Student: The target is a bacterial polymerase beta nucleotidyltransferase domain-containing protein.

Target sequence: MQRLLTENIDRIRALCISYNVKSLFAFGSVCTDRFNEESDVDLLISFNPMEYGEYADTYFELAEKFENLLHRPVDLVTDKSLSNPYFIESINQTKTLIYGA

Starting binder: NINKLTQDTVQGILSSLKINKEYLKYRIRKGPTKRLKSLLLAAEKLEAYALAYKNKTKFTRFEIMAVIRIARMAQEWVGDNVIKLIKEELENQ

Modelled complex:
Amino acid sequence: MQRLLTENIDRIRALCISYNVKSLFAFGSVCTDRFNEESDVDLLISFNPMEYGEYADTYFELAEKFENLLHRPVDLVTDKSLSNPYFIESINQTKTLIYGA
Amino acid sequence: NINKLTQDTVQGILSSLKINKEYLKYRIRKGPTKRLKSLLLAAEKLEAYALAYKNKTKFTRFEIMAVIRIARMAQEWVGDNVIKLIKEELENQ
Repeated sequence: MQRLLTENIDRIRALCISYNVKSLFAFGSVCTDRFNEESDVDLLISFNPMEYGEYADTYFELAEKFENLLHRPVDLVTDKSLSNPYFIESINQTKTLIYGA
Repeated sequence: NINKLTQDTVQGILSSLKINKEYLKYRIRKGPTKRLKSLLLAAEKLEAYALAYKNKTKFTRFEIMAVIRIARMAQEWVGDNVIKLIKEELENQ
């Protein structure tokens, strides 16, 4: 897991608590030696239950807070996005738990 | 060209949300429920987020990612649920 994430881990976890997050994983290049100055940060997120309107605001606000904290574009993928089994397998090859269970 | 692709994506999001909102309004006229009203509210919020990008011709990587997040949410929370609602309506006919 890249230094970018480990140096900010406490702040990332505090945001997860504040925004009703069930679990957060990093995946993709941020979990490998291929991560560079042009890499986005790939995160897989699951939220505790909430209404659709509340969920939309929570999702966009949290994504912006992660980008502000990390100074990188953040691809915030949800578990509802995972319908392609090949994409799921790709994520599972690199994913690392940041928050939750 | 990534700017053109992003611009086209914004227009696609707005077009998709318009269609989905019309279906949700149709269903609400037939029988309002908390689920239907909540989905319409989500679609309205996503439309507002997407409208911020409607006339942009150049996008930073942060803005491209923001558009991607709007597209993802428009599908997951509105599009997919509208499809489920259509299937349920067909099963009851």

All structures and outcomes here are computed predictions, not laboratory measurements.

The first trial is I68→K in binder helix 3, where the isoleucine has no steady contact with the target. What happens?

Tutor: The substitution is predicted to improve binding greatly, so this variant becomes the incumbent, the design to beat. K68 forms a salt bridge with target D75, and the added charge pairing probably explains the gain. Elsewhere, binder W77 gains packing while binder K34 loses a salt bridge.

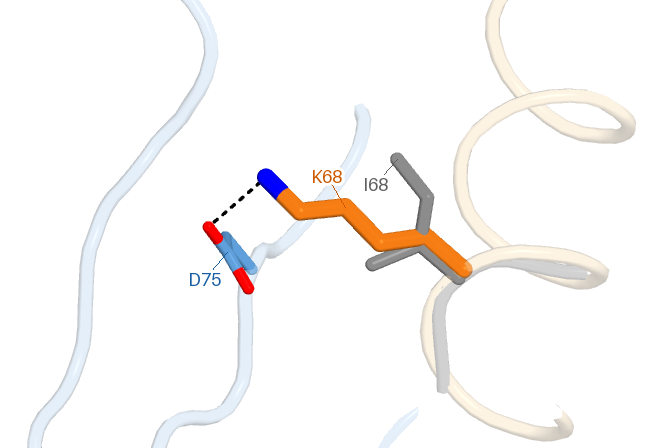
I68→K beside target D75, with the old side chain gray, the new one orange and the target blue. In every panel, a dashed line is a polar contact in that particular model; the text follows the consensus of the predictions, so the two can differ.

Student: Binder R72, one helix turn along, also pairs with target D75, hydrogen-bonds to the backbone of L76 and lies against V77. What about R72→I?

Tutor: It is predicted to impair binding, and the incumbent stays. Isoleucine only grazes target S81. A short nonpolar side chain cannot replace arginine's polar contacts, which seem to matter in this design.

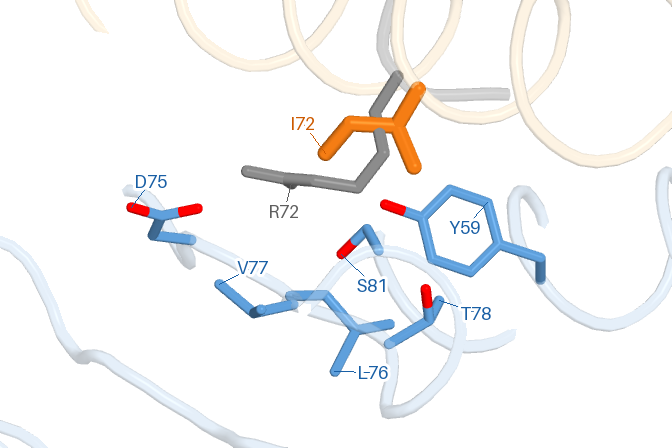
R72→I with target D75, L76, V77 and S81.

Student: M65, in binder helix 3, rests against target D40, P73, V74 and D75. How does M65→H fare?

Tutor: Histidine is predicted to impair binding, so methionine remains. H65 keeps those neighbours and even hydrogen-bonds to D40, while several other contacts shift. Perhaps a rigid polar ring fits less well than a flexible, greasy chain.

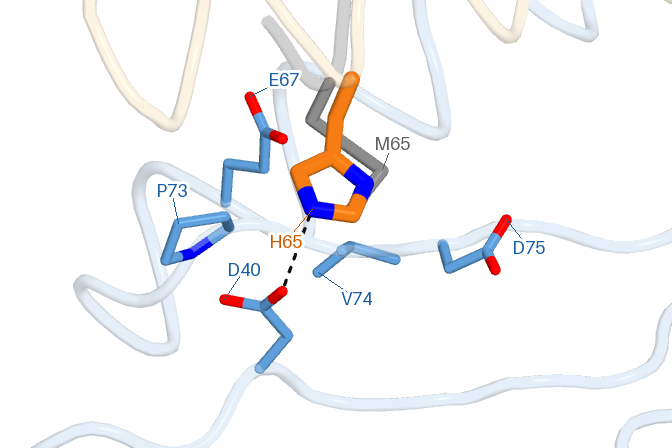
M65→H among target D40, P73, V74 and D75.

Student: And R61→K in the same helix? The arginine forms a salt bridge with target D40, hydrogen-bonds to the E38 backbone and touches P73.

Tutor: Predicted binding is about the same, and R61 stays. Lysine keeps only the P73 contact, suggesting that those polar links contribute little.

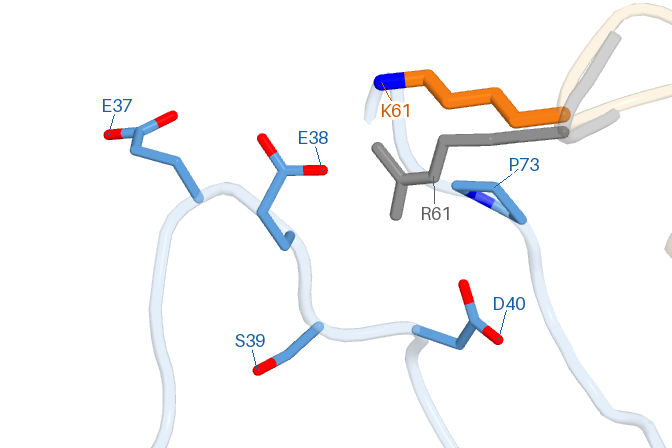
R61→K near target E38, D40 and P73.

Student: In binder helix 2, L46 leans on target F60. What does L46→I do?

Tutor: It is predicted to improve binding and joins K68 in the incumbent. Isoleucine still touches F60, so its own contacts do not explain the gain. Its shape may adjust how the helices settle: binder R72 gains a hydrogen bond to target Y59, binder M73 meets target Y55, and binder W77 trades several contacts for one with target K80.

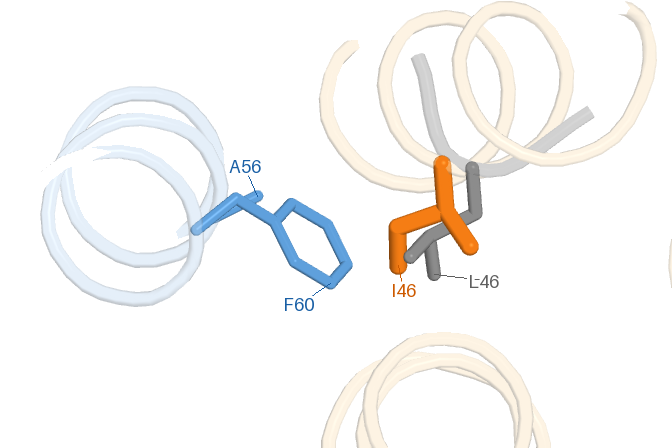
L46→I beside target A56 and F60.

Student: L39, also in binder helix 2, sits against target Y52. What comes of L39→F?

Tutor: Binding is predicted to change little, so leucine is retained. Phenylalanine meets the same tyrosine, and its larger ring apparently adds nothing useful.

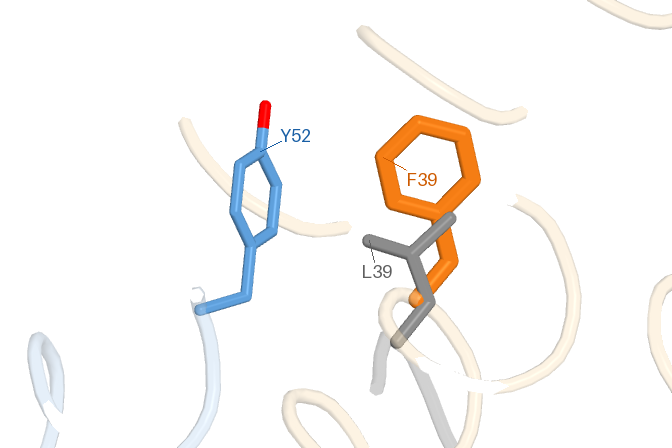
L39→F next to target Y52.

Student: R69 in binder helix 3 contacts target Y59 and A63, pairs with E67 and hydrogen-bonds to the V74 backbone. How about R69→L?

Tutor: That is predicted to impair binding severely, and it is dropped. Leucine retains only the Y59 contact. It probably lacks the reach to span this site, leaving nothing to offset the lost polar bonds.

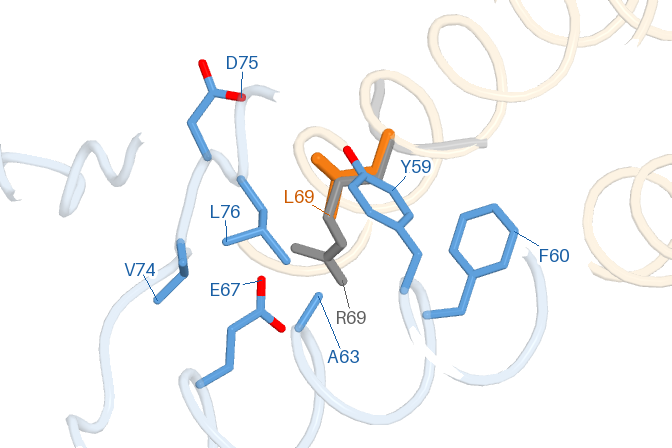
R69→L with target Y59, A63, E67 and V74.

Student: K45 in binder helix 2 lies against target G53 and D57, hydrogen-bonding to the former's backbone and forming a salt bridge with the latter. What about K45→R?

Tutor: The prediction is essentially unchanged binding, so K45 stays. Arginine keeps just the salt bridge, which may be all this position needs.

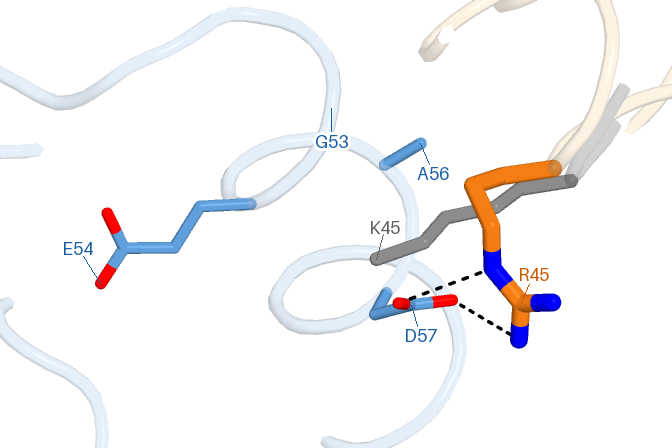
K45→R near target G53 and D57.

Student: N81 in binder helix 3 only brushes target Y52. What follows from N81→F?

Tutor: It is predicted to leave binding much as it is, and the incumbent stands. The ring settles against Y52, but binder E76 loses packing with target S81, so the effects may cancel.

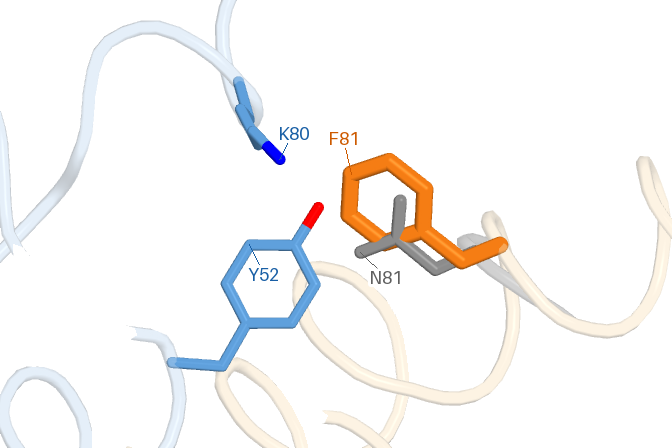
N81→F with target Y52 and K80.

Student: Back at binder M65, with its contacts to target D40, P73, V74 and D75, what does M65→V give?

Tutor: Valine is predicted to impair binding and is not kept. It reaches only P73, so it likely underfills the site. Binder R61 also comes close to the target's R72, a possible source of charge repulsion.

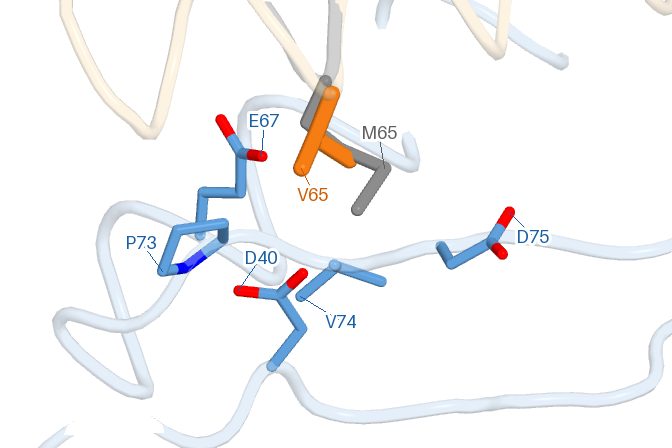
M65→V among target D40, P73, V74 and D75.

Student: W77 in binder helix 3 touches target Y52, Y55 and K80. How does W77→L turn out?

Tutor: This substitution is predicted to improve binding, and the incumbent now carries I46, K68 and L77. Leucine keeps both tyrosines and contacts target A56 instead of K80. A smaller hydrophobic side chain may let its neighbours sit better: binder E76 now hydrogen-bonds to target Y55 in place of S81.

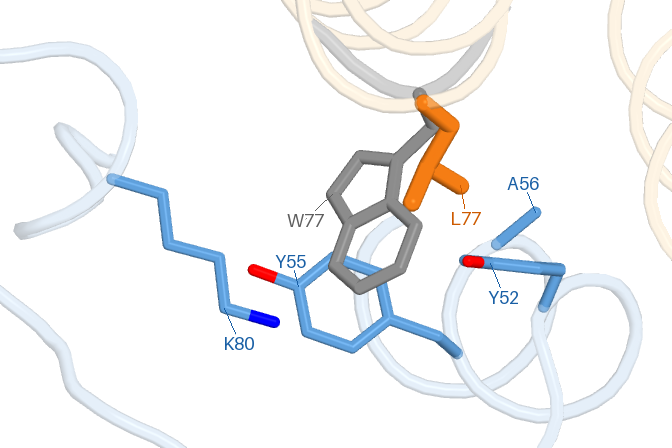
W77→L with target Y52, Y55, A56 and K80.

Student: In this incumbent, binder N81 rests against target Y52. What does N81→F do here?

Tutor: Now it is predicted to impair binding, so asparagine stays. Phenylalanine still touches Y52, and the contacts offer no clear cause. The same substitution is neutral alongside binder W77, so its effect appears to depend on its neighbours.

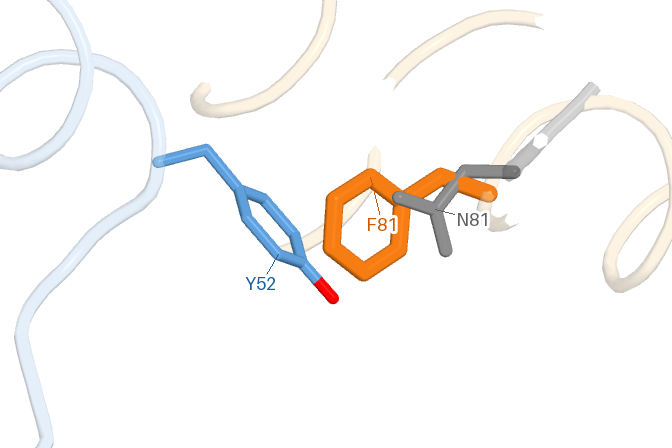
N81→F beside target Y52.

Student: Binder R61 still engages target E38, D40 and P73. What about R61→Y?

Tutor: No real change in binding is predicted, and the incumbent holds. Tyrosine merely skims P73, again suggesting that arginine's contacts with this loop region are dispensable.

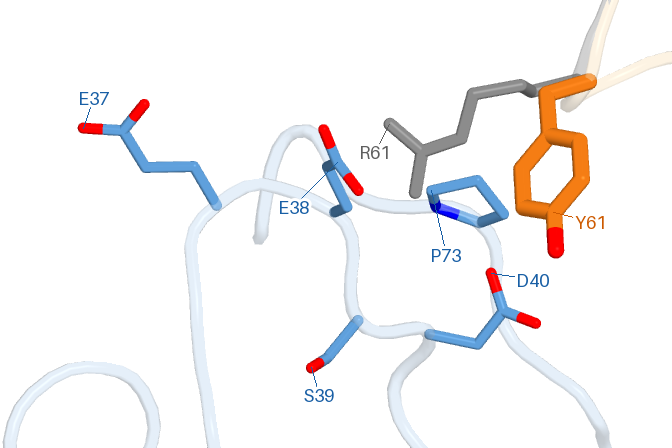
R61→Y near target E38, D40 and P73.

Student: And R69→M, replacing the arginine that contacts target Y59, A63, E67 and V74?

Tutor: Predicted binding stays about level, so R69 remains. Methionine loses the polar bonds but lies against target Y59, A63, D75 and L76. Its long, flexible chain may compensate through packing in a way leucine cannot, although the incumbent also differs between those trials.

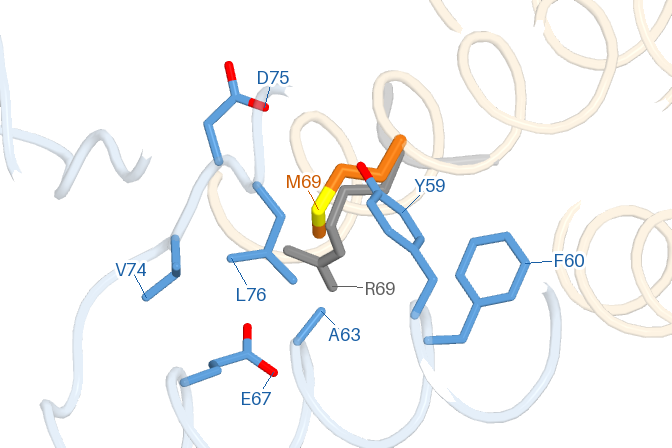
R69→M with target Y59, A63, E67, D75 and L76.

Student: A42 in binder helix 2 touches target Y52. What is the effect of A42→V?

Tutor: It is predicted to make little difference to binding, and alanine stays. Valine also meets Y52, while contacts gained and lost elsewhere may balance out.

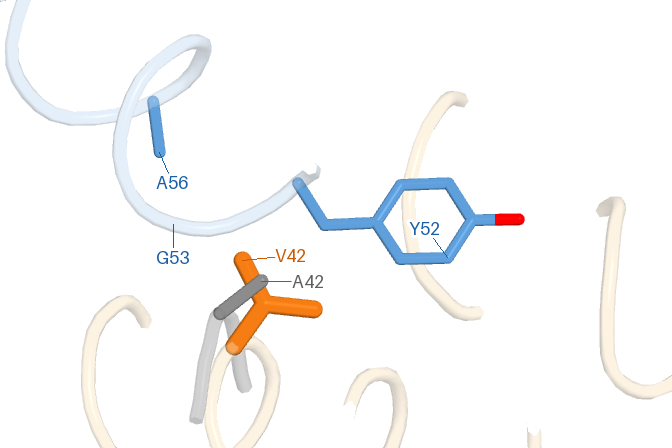
A42→V beside target Y52, G53 and A56.

Student: Binder R72 now pairs with target D75, hydrogen-bonds to Y59 and the L76 backbone, and touches V77 and S81. How does R72→L fare?

Tutor: Binding is predicted to hold roughly steady, and arginine is retained. Leucine touches only S81, so the contacts do not explain why it is tolerated when isoleucine is not. Leucine's better fit to a helix could matter, as could the intervening substitutions.

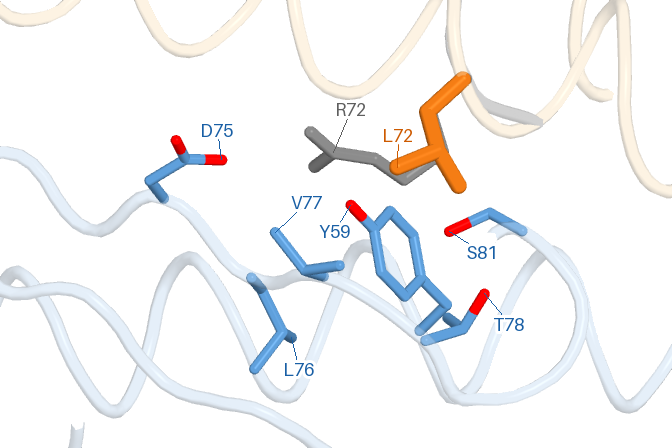
R72→L with target Y59, D75, L76, V77 and S81.

Student: E76 in binder helix 3 hydrogen-bonds to target Y55 and T78 and lies against K80. What about E76→T?

Tutor: The substitution is predicted to be about neutral for binding and is not adopted. Threonine touches target S81 instead, which suggests that glutamate's hydrogen bonds bring little net benefit.

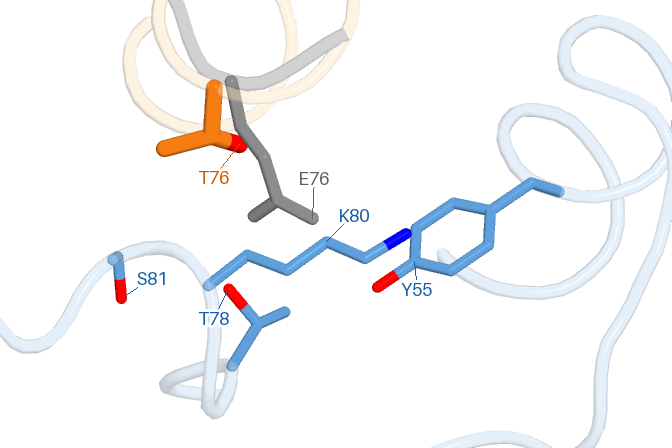
E76→T among target Y55, T78, K80 and S81.

Student: Which design ranks best overall?

Tutor: The incumbent with L46→I, I68→K and W77→L. It is predicted to bind far better than the start, with a confidently modelled interface.

Its sequence is: NINKLTQDTVQGILSSLKINKEYLKYRIRKGPTKRLKSLLLAAEKIEAYALAYKNKTKFTRFEIMAVKRIARMAQELVGDNVIKLIKEELENQ

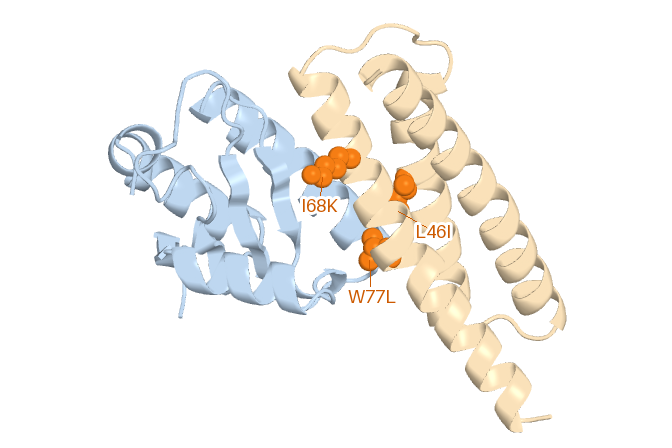
The whole final complex, with the target pale blue, the binder pale orange and the side chains that differ from the start as orange spheres.

Student: What does this target want from a binder?

Tutor: The predictions favor a positive charge facing target D75, supplied by lysine at binder position 68. They also favor moderately sized hydrophobic side chains on the target's aromatic helix: isoleucine at binder 46 against F60, and leucine at binder 77 against Y52, Y55 and A56. Long, flexible side chains seem to suit binder positions 65 and 69, with methionine at the first and arginine or methionine at the second. Binder positions 39, 42, 45, 61 and 76 tolerate the alternatives tried, even where hydrogen bonds disappear.

The predictions argue against histidine or valine at binder 65 and especially leucine at 69. Isoleucine at 72 and phenylalanine at 81 are also best avoided, though their cost may depend on the surrounding design.